User: A tryptophan in a loop marks this site on a glutathione S-transferase from Pseudomonadota. I have a 72-residue minibinder for it.

Target: MKLIGSLTSPYVRKVRVVMAEKKLDYQLELENVWSPDSQIQQFNPLGKVPCLIMEDGGALFDSRVIVEYLDTLSPVARLIPQSGRDRAAVKCWEAIADGMQDACVAIVRENARPEAQRSPDWIERQYSKIHAALRAMEDSLGENAHCMGVNYTLADIAVGCALSYLDLRFAALNWRHDHANLARLDEKLAARPSFMDTAPPPAA

Starting binder: DEEEERRRERAEARELLLEAEILALQHPGDREANEFYREYGRFYLLPREEKRRRFEEVRREFDELRERVRRR

Computed backbone of the complex, before any changes:
């Protein structure tokens, strides 16, 4: 399998962590989707990474579809409950983590626009979403070992990737100061081989 | 010492990756900015010794590129 991605995308990292947890082999192919020469649209008409190219040439996107598919490929390290409210709960954890990342990306993109075109109110609204997501995840995690309690699931992977993205792009938030439960989870996740091997810098 | 040096090297390589990405995002039609970002991603994944040997040259090439792109 070939994964089209980038080194800084938390959505790409979520797929790479799932691949590692499931012991699946893949080749990472770096793509700059902003380049006019990008060929990503051959596989994803929305021009986004991650995009998974299966061995038969089929393409899967986005990260949520990809990780659901990957979890079906092996019974080893089942990450998503098969059905019911537990499955819905894991998917809700993924949704809030991804939604926080969406707000972060919206800020990065707004700040890339010419200064006269930027909306301070829009940026502040995105920061409000980030802070609300952090509070909700902090409260929901509580003193639990993992997002769903005892078991390690896709919820933990999604949260861990989102928190690491804050360290990468939003270090000034110092999110750990007010979110001790999330900080505890983050430290535990960072020690997993799947997280160490996929960390956006460092490569060692 | 050696561990501190490794940490500093990783931080510098990470910073250039983020700077190159931002330049490409700010100038989506600029061929040089987008090509540098793509090529730097490949460079970033190289073994430490290879990166260490060439990093100062790569950083200098980026700084010059950034000035050219911003003047356009």
């Amino acid at each position: 399998m070939k994964l089209i991605g980038s080194l800084t995308s938390p959505y790409v990292r979520k797929v790479r962590v799932v691949m590692a947890e499931k012991k699946l082999d893949y080749q990472l192919e770096l793509e700059n989707v902003w380049s006019p020469d990008s060929q990503i649209q051959q596989f994803n008409p929305l021009g986004k990474v991650p995009c998974l190219i299966m061995e038969d040439g089929g393409a899967l996107f986005d990260s949520r579809v990809i990780v659901e598919y990957l979890d079906t490929l092996s019974p080893v390290a089942r990450l998503i409950p098969q059905s019911g409210r537990d499955r819905a709960a894991v998917k809700c954890w993924e949704a809030i983590a991804d939604g926080m990342q969406d707000a972060c990306v919206a800020i990065v993109r707004e700040n890339a626009r010419p200064e006269a075109q930027r909306s301070p109110d829009w940026i502040e609204r995105q920061y409000s979403k980030i802070h609300a997501a952090l509070r909700a995840m902090e409260d929901s995690l509580g003193e639990n070992a993992h997002c769903m309690g005892v078991n390690y699931t896709l919820a933990d992977i999604a949260v861990g990737c989102a928190l690491s993205y804050l360290d990468l792009r939003f270090a000034a938030l110092n999110w750990r100061h007010d979110h001790a439960n999330l900080a505890r989870l983050d430290e535990k996740l960072a020690a997993r081989p799947s997280f160490m091997d996929t960390a956006p810098p460092p490569a060692a | 010492d050696e561990e501190e040096e490794r940490r500093r090297e990783r931080a510098e390589a990470r910073e250039l990756l983020l700077e190159a990405e931002i330049l490409a995002l700010q100038h989506p039609g600029d061929r040089e900015a987008n090509e540098f970002y793509r090529e730097y991603g490949r460079f970033y994944l190289l073994p430490r010794e290879e990166k260490r040997r060439r990093f100062e040259e790569v950083r200098r090439e980026f700084d010059e590129l950034r000035e050219r792109v911003r003047r356009r």

How should I read your verdicts?

Expert: Every structure and verdict reflects how a prediction model sees the interface, and none is a lab measurement. Each round compares a swap in the binder with the current lead, initially your starting sequence.

User: What happens to binding if we go with Leu18→Arg?

Expert: Predicted binding gets much weaker. Leu18, on the binder's first helix, rests against target Leu168, and with arginine the binder cannot be placed reliably. A charge probably suits this hydrophobic contact poorly.

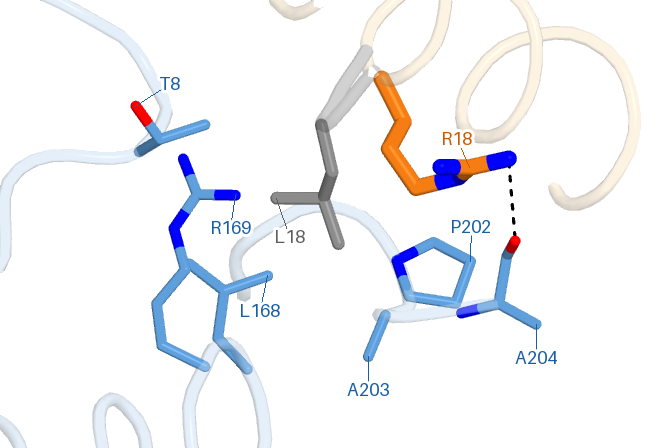
Leu18→Arg near target Thr8, Leu168 and Arg169, with the old side chain gray, the new one orange and target residues blue. Dashes in these pictures mark polar contacts in a single prediction; some don't hold up in repeat predictions, and the text doesn't count them.

User: Tell me plainly whether Arg38→His helps or harms.

Expert: It helps in the prediction, and joins the current lead. On the second helix, arginine only grazes target Glu31, Asn32 and Ser35, whereas histidine settles against target Leu30. The compact ring may fit that strand better.

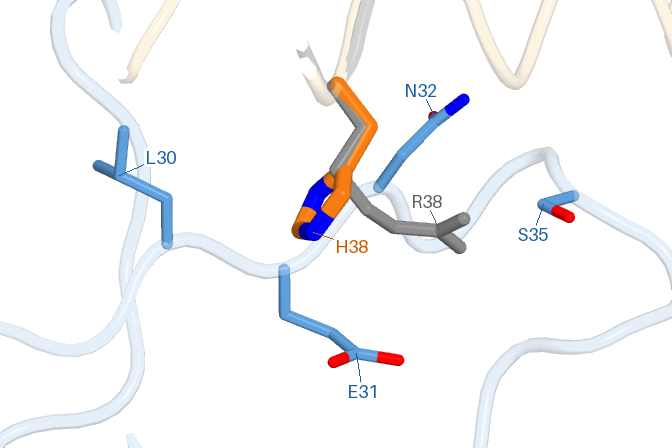
Arg38→His beside target Leu30, Glu31, Asn32 and Ser35.

User: What would you expect Ile22→Tyr to do?

Expert: Probably nothing, so isoleucine stays. This first-helix residue skims target Arg169. Tyrosine instead meets target Asn111 and Ala112, hydrogen-bonding to the former's backbone, while binder Leu25 reaches target Val108. The added contacts bring no evident benefit.

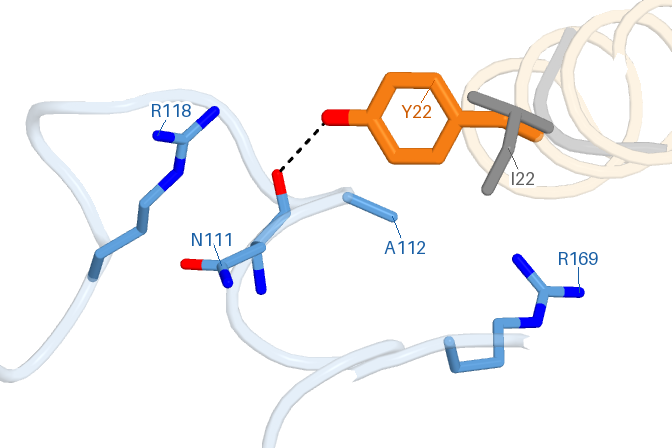
Ile22→Tyr with target Asn111, Ala112 and Arg169.

User: What happens with Leu25→Glu?

Expert: Modelled binding gets far weaker. Leu25, on the first helix, lies against the target's loop tryptophan, Trp34, and its Ala112. Glutamate leaves no dependable binding arrangement, probably because a carboxylate is costly to bury against nonpolar groups.

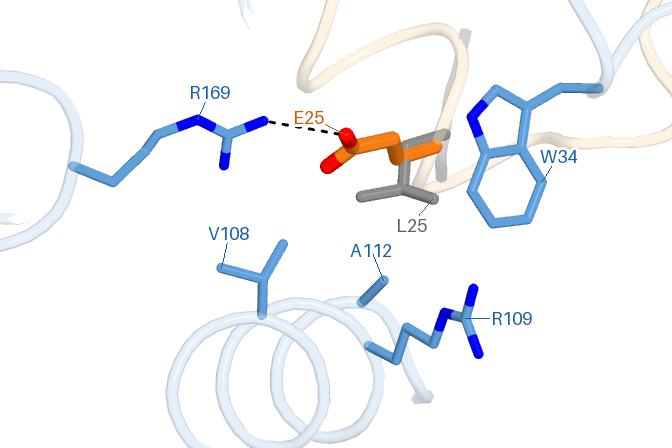
Leu25→Glu near target Trp34, Val108 and Ala112.

User: Does Asn34→Leu help or harm?

Expert: It harms predicted binding. Binder Asn34, on the second helix, hydrogen-bonds to target Asn32 and touches Ser35. Leucine bonds to Asn32 through its backbone and leans on target Trp34 instead. This loop seems to prefer a polar partner here.

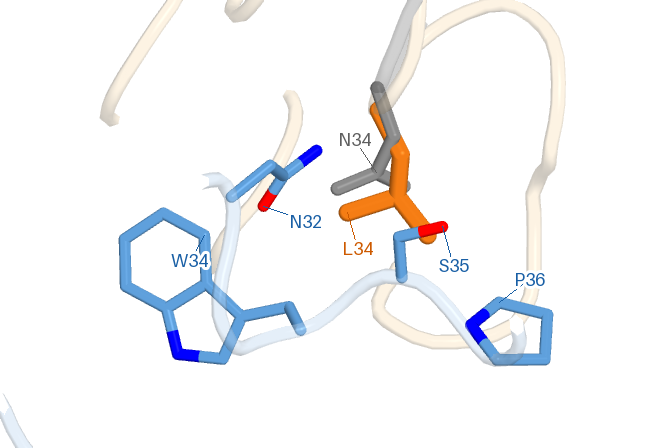
Asn34→Leu beside target Asn32, Trp34 and Ser35.

User: What would Ile22→Val do, if anything?

Expert: Probably nothing to predicted binding. Both side chains only brush target Arg169, so trimming a carbon presumably removes little of use.

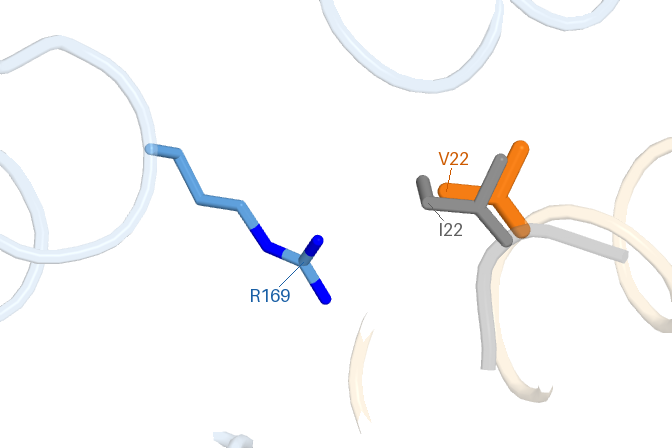
Ile22→Val beside target Arg169.

User: And if we go with Ile22→Asp?

Expert: Predicted binding improves, and Asp22 joins His38 in the current lead. A marginal contact with target Arg169 becomes a salt bridge, alongside the one from binder Glu21. Since tyrosine and valine make no difference, negative charge is the likely benefit.

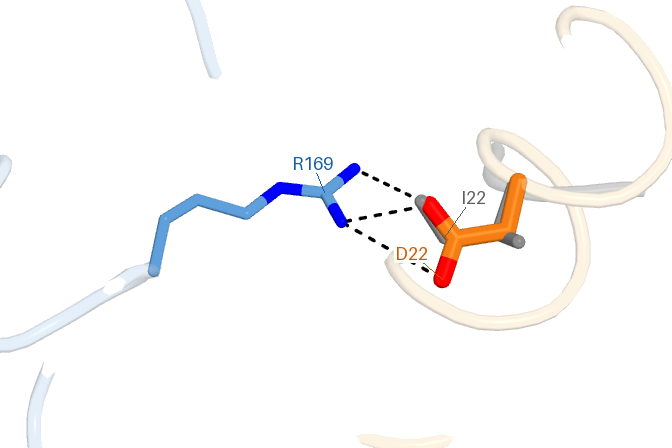
Ile22→Asp beside target Arg169.

User: Is Gly41→Glu a help or a harm?

Expert: Neither, by the prediction, so glycine stays. This second-helix position scarcely reaches target Leu7 and Leu30. Glutamate contacts both, plus target Ser6, and hydrogen-bonds to the Leu7 backbone. Binder Leu17 loses its contact with Leu7, which may cancel the gain.

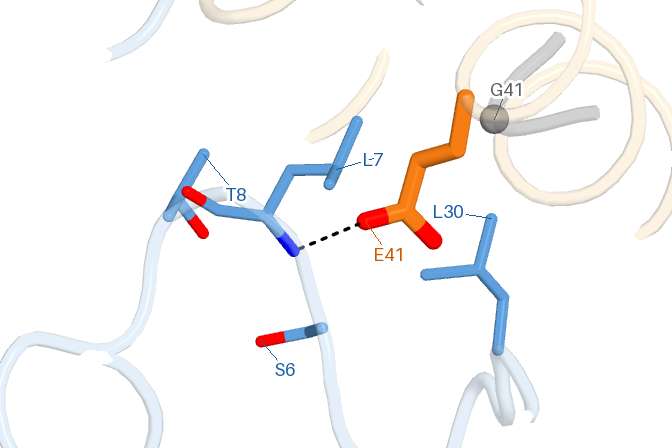
Gly41→Glu among target Ser6, Leu7 and Leu30.

User: What do you expect from Gln26→Val?

Expert: Probably no change. At this first-helix position both residues rest on target Ala112, suggesting that the contact does not need glutamine's amide.

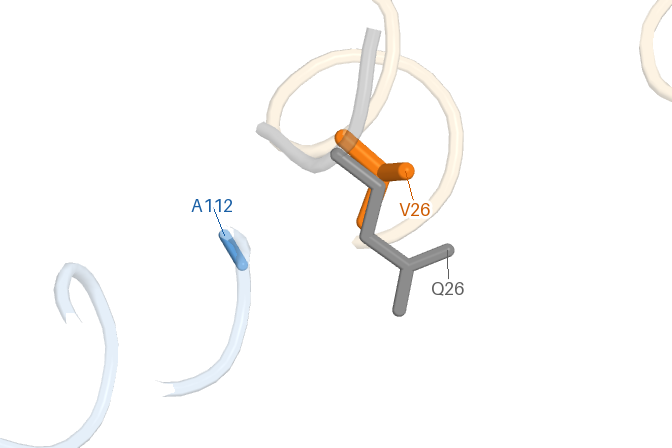
Gln26→Val next to target Ala112.

User: What happens to binding with Leu18→Phe?

Expert: It is predicted to weaken. In the current lead, Leu18 touches target Leu168 and Arg169. Phenylalanine keeps both and adds target Thr8, to which binder Tyr37 gains a hydrogen bond. These contacts don't explain the loss, though the rigid ring may fit less comfortably.

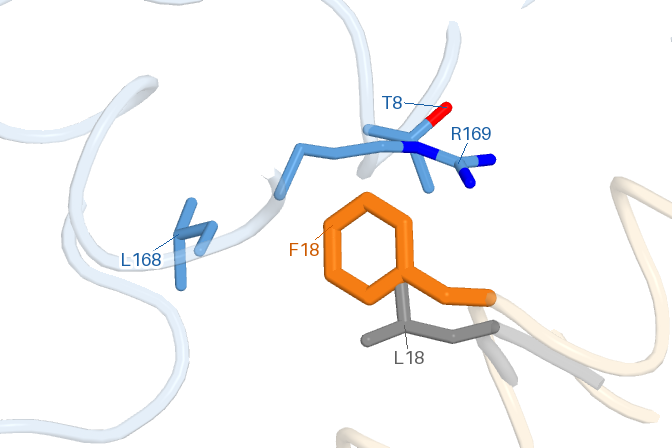
Leu18→Phe among target Thr8, Leu168 and Arg169.

User: Plainly, does Leu17→Ile help or harm?

Expert: It harms modelled binding. Either residue reaches from the first helix to target Leu7 and Thr8. Binder Tyr37 gains a hydrogen bond to Thr8, while binder Arg10 loses target Pro201. Branching nearer the backbone may shift how the helix sits.

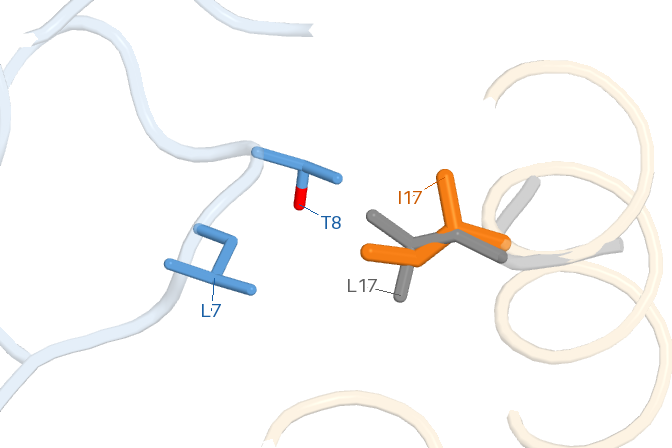
Leu17→Ile against target Leu7 and Thr8.

User: What would you expect of Arg14→Glu?

Expert: I would expect weaker binding. Arg14, on the first helix, spans target Leu168 and Pro201, but glutamate reaches only Leu168. Arginine's length probably matters, although the reversed charge could also contribute.

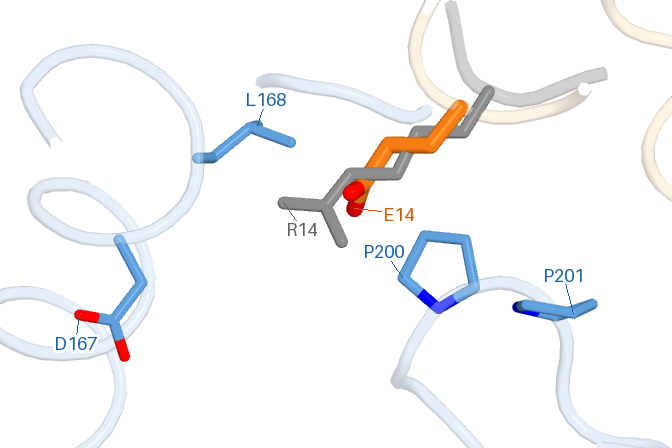
Arg14→Glu near target Asp167, Leu168 and Pro201.

User: What if we go with Leu18→Ala?

Expert: Computed binding gets much weaker. Alanine gives up target Leu168 and Arg169 for Pro201, which binder Leu17 now touches too. Binder Arg10 and Tyr44 lose that proline, and binder Arg14 loses Leu168. Leucine's bulk seems to keep the wider interface aligned.

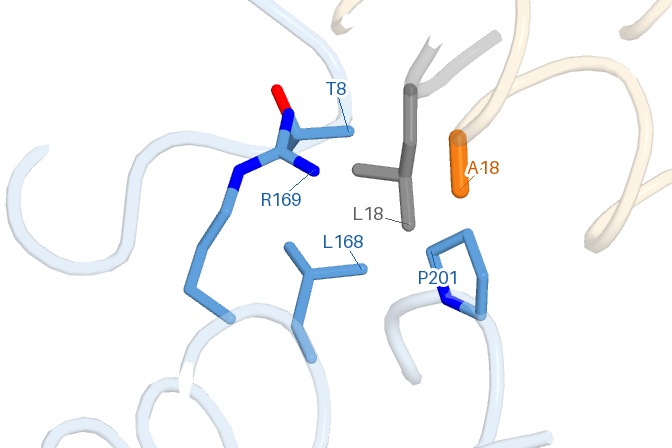
Leu18→Ala with target Leu168, Arg169 and Pro201.

User: Does His38→Arg help or harm?

Expert: Neither, in the prediction, so histidine stays. Arginine loses target Leu30 and only skims Ser35, but a like-charge approach between binder Glu35 and target Asp37 disappears, perhaps compensating. Because this reversal is neutral with Asp22 present, histidine's earlier advantage looks uncertain or dependent on context.

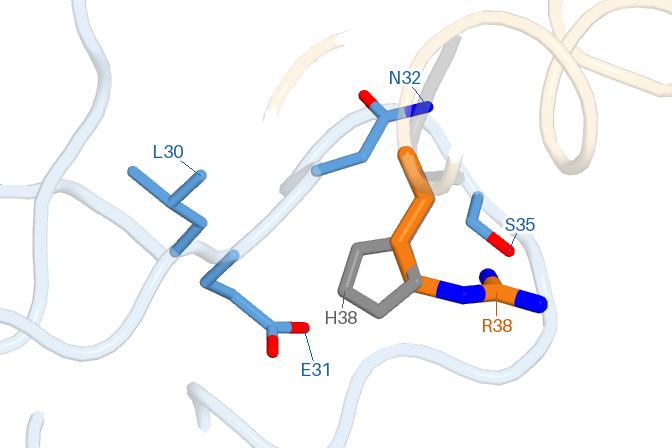
His38→Arg near target Leu30 and Ser35.

User: What should Gln26→Glu do to binding strength?

Expert: No change is expected. Glutamate touches target Ala112 just as glutamine does, so this position appears to tolerate a negative charge without rewarding it.

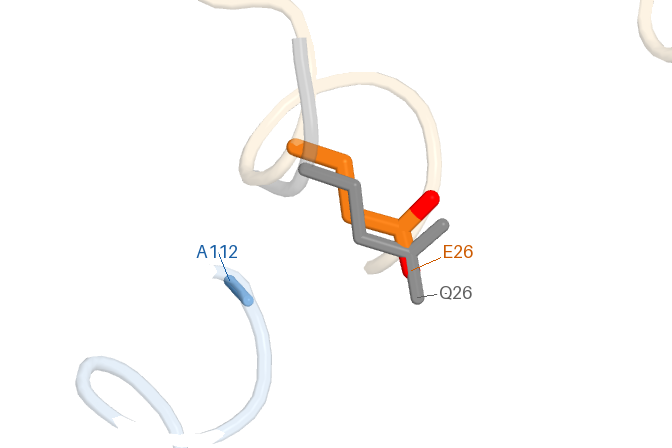
Gln26→Glu next to target Ala112.

User: What happens with Leu17→Tyr?

Expert: Predicted binding gets weaker. Tyrosine retains target Leu7 and Thr8 and adds Pro201, while binder Tyr44 touches target Pro202 and hydrogen-bonds to its backbone. However, binder Arg10, Arg14 and Leu18 lose target Pro201, Leu168 and Arg169, respectively. The larger ring may displace the first helix.

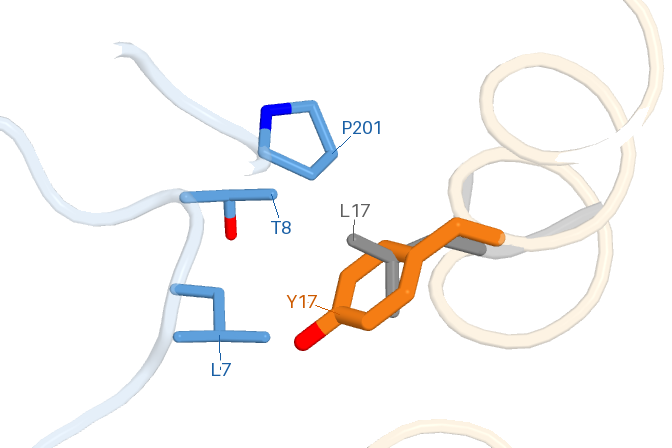
Leu17→Tyr with target Leu7, Thr8 and Pro201.

User: Tell me whether Leu17→Val helps or harms.

Expert: It harms, according to the model. Valine hardly reaches target Leu7 and Thr8, where leucine makes close contact, and binder Arg14 loses target Leu168. It is probably too short.

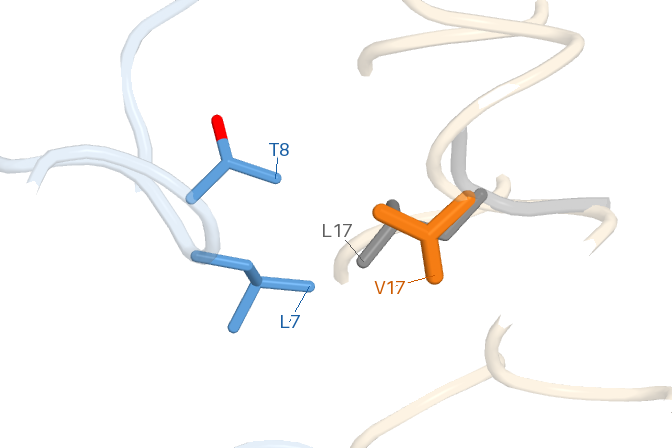
Leu17→Val near target Leu7 and Thr8.

User: What would you expect Tyr44→Val to do?

Expert: I would expect stronger binding, and valine joins the current lead. From the second helix, both residues contact target Leu7 and Pro201. With valine, binder Arg10 gains hydrogen bonds to the backbone of target Pro201 and Pro202, and touches Ala203. The smaller side chain may let the target's tail settle closer to Arg10.

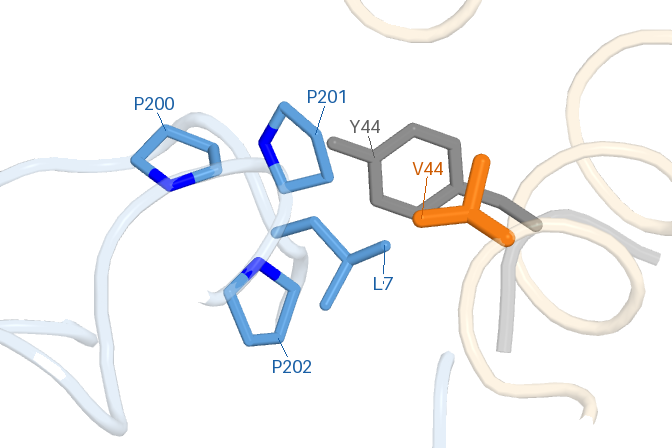
Tyr44→Val among target Leu7, Pro201 and Pro202.

User: Which design comes out best overall?

Expert: The one carrying Ile22→Asp + Arg38→His + Tyr44→Val. It is predicted to bind far better than the start, and its interface is modelled with confidence.

Its sequence: DEEEERRRERAEARELLLEAEDLALQHPGDREANEFYHEYGRFVLLPREEKRRRFEEVRREFDELRERVRRR

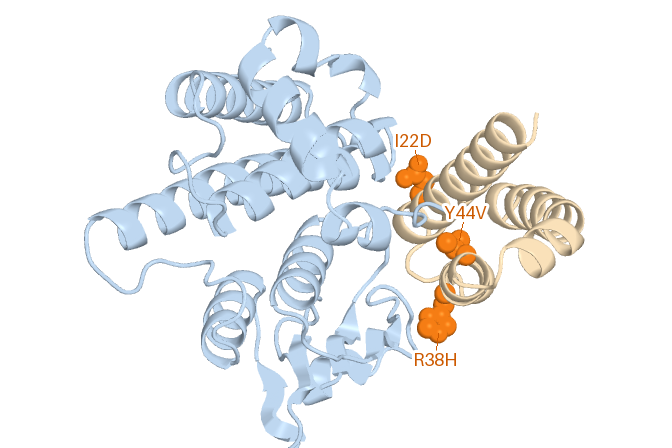
The whole final complex, with the target pale blue, the binder pale orange and side chains that differ from the start as orange spheres.

User: So what does this target want from a binder?

Expert: The predictions favor a row of leucines on the binder's first helix: Leu17 against target Leu7 and Thr8, Leu18 against target Leu168 and Arg169, and Leu25 against target Trp34. Beside them, the acidic Glu21 and Asp22 pair with target Arg169, while the long Arg10 and Arg14 reach the target's proline-rich tail.

On the second helix, they favor polar Asn34 facing target Asn32, compact hydrophobic Val44 against target Leu7 and Pro201, and, less certainly, His38 on target Leu30. Binder positions 26 and 41 tolerate the swaps tried.

They argue against arginine at binder position 18, glutamate at 14 or 25, leucine at 34, and changing the size or shape of the leucines at 17 and 18, even when a larger ring adds contacts.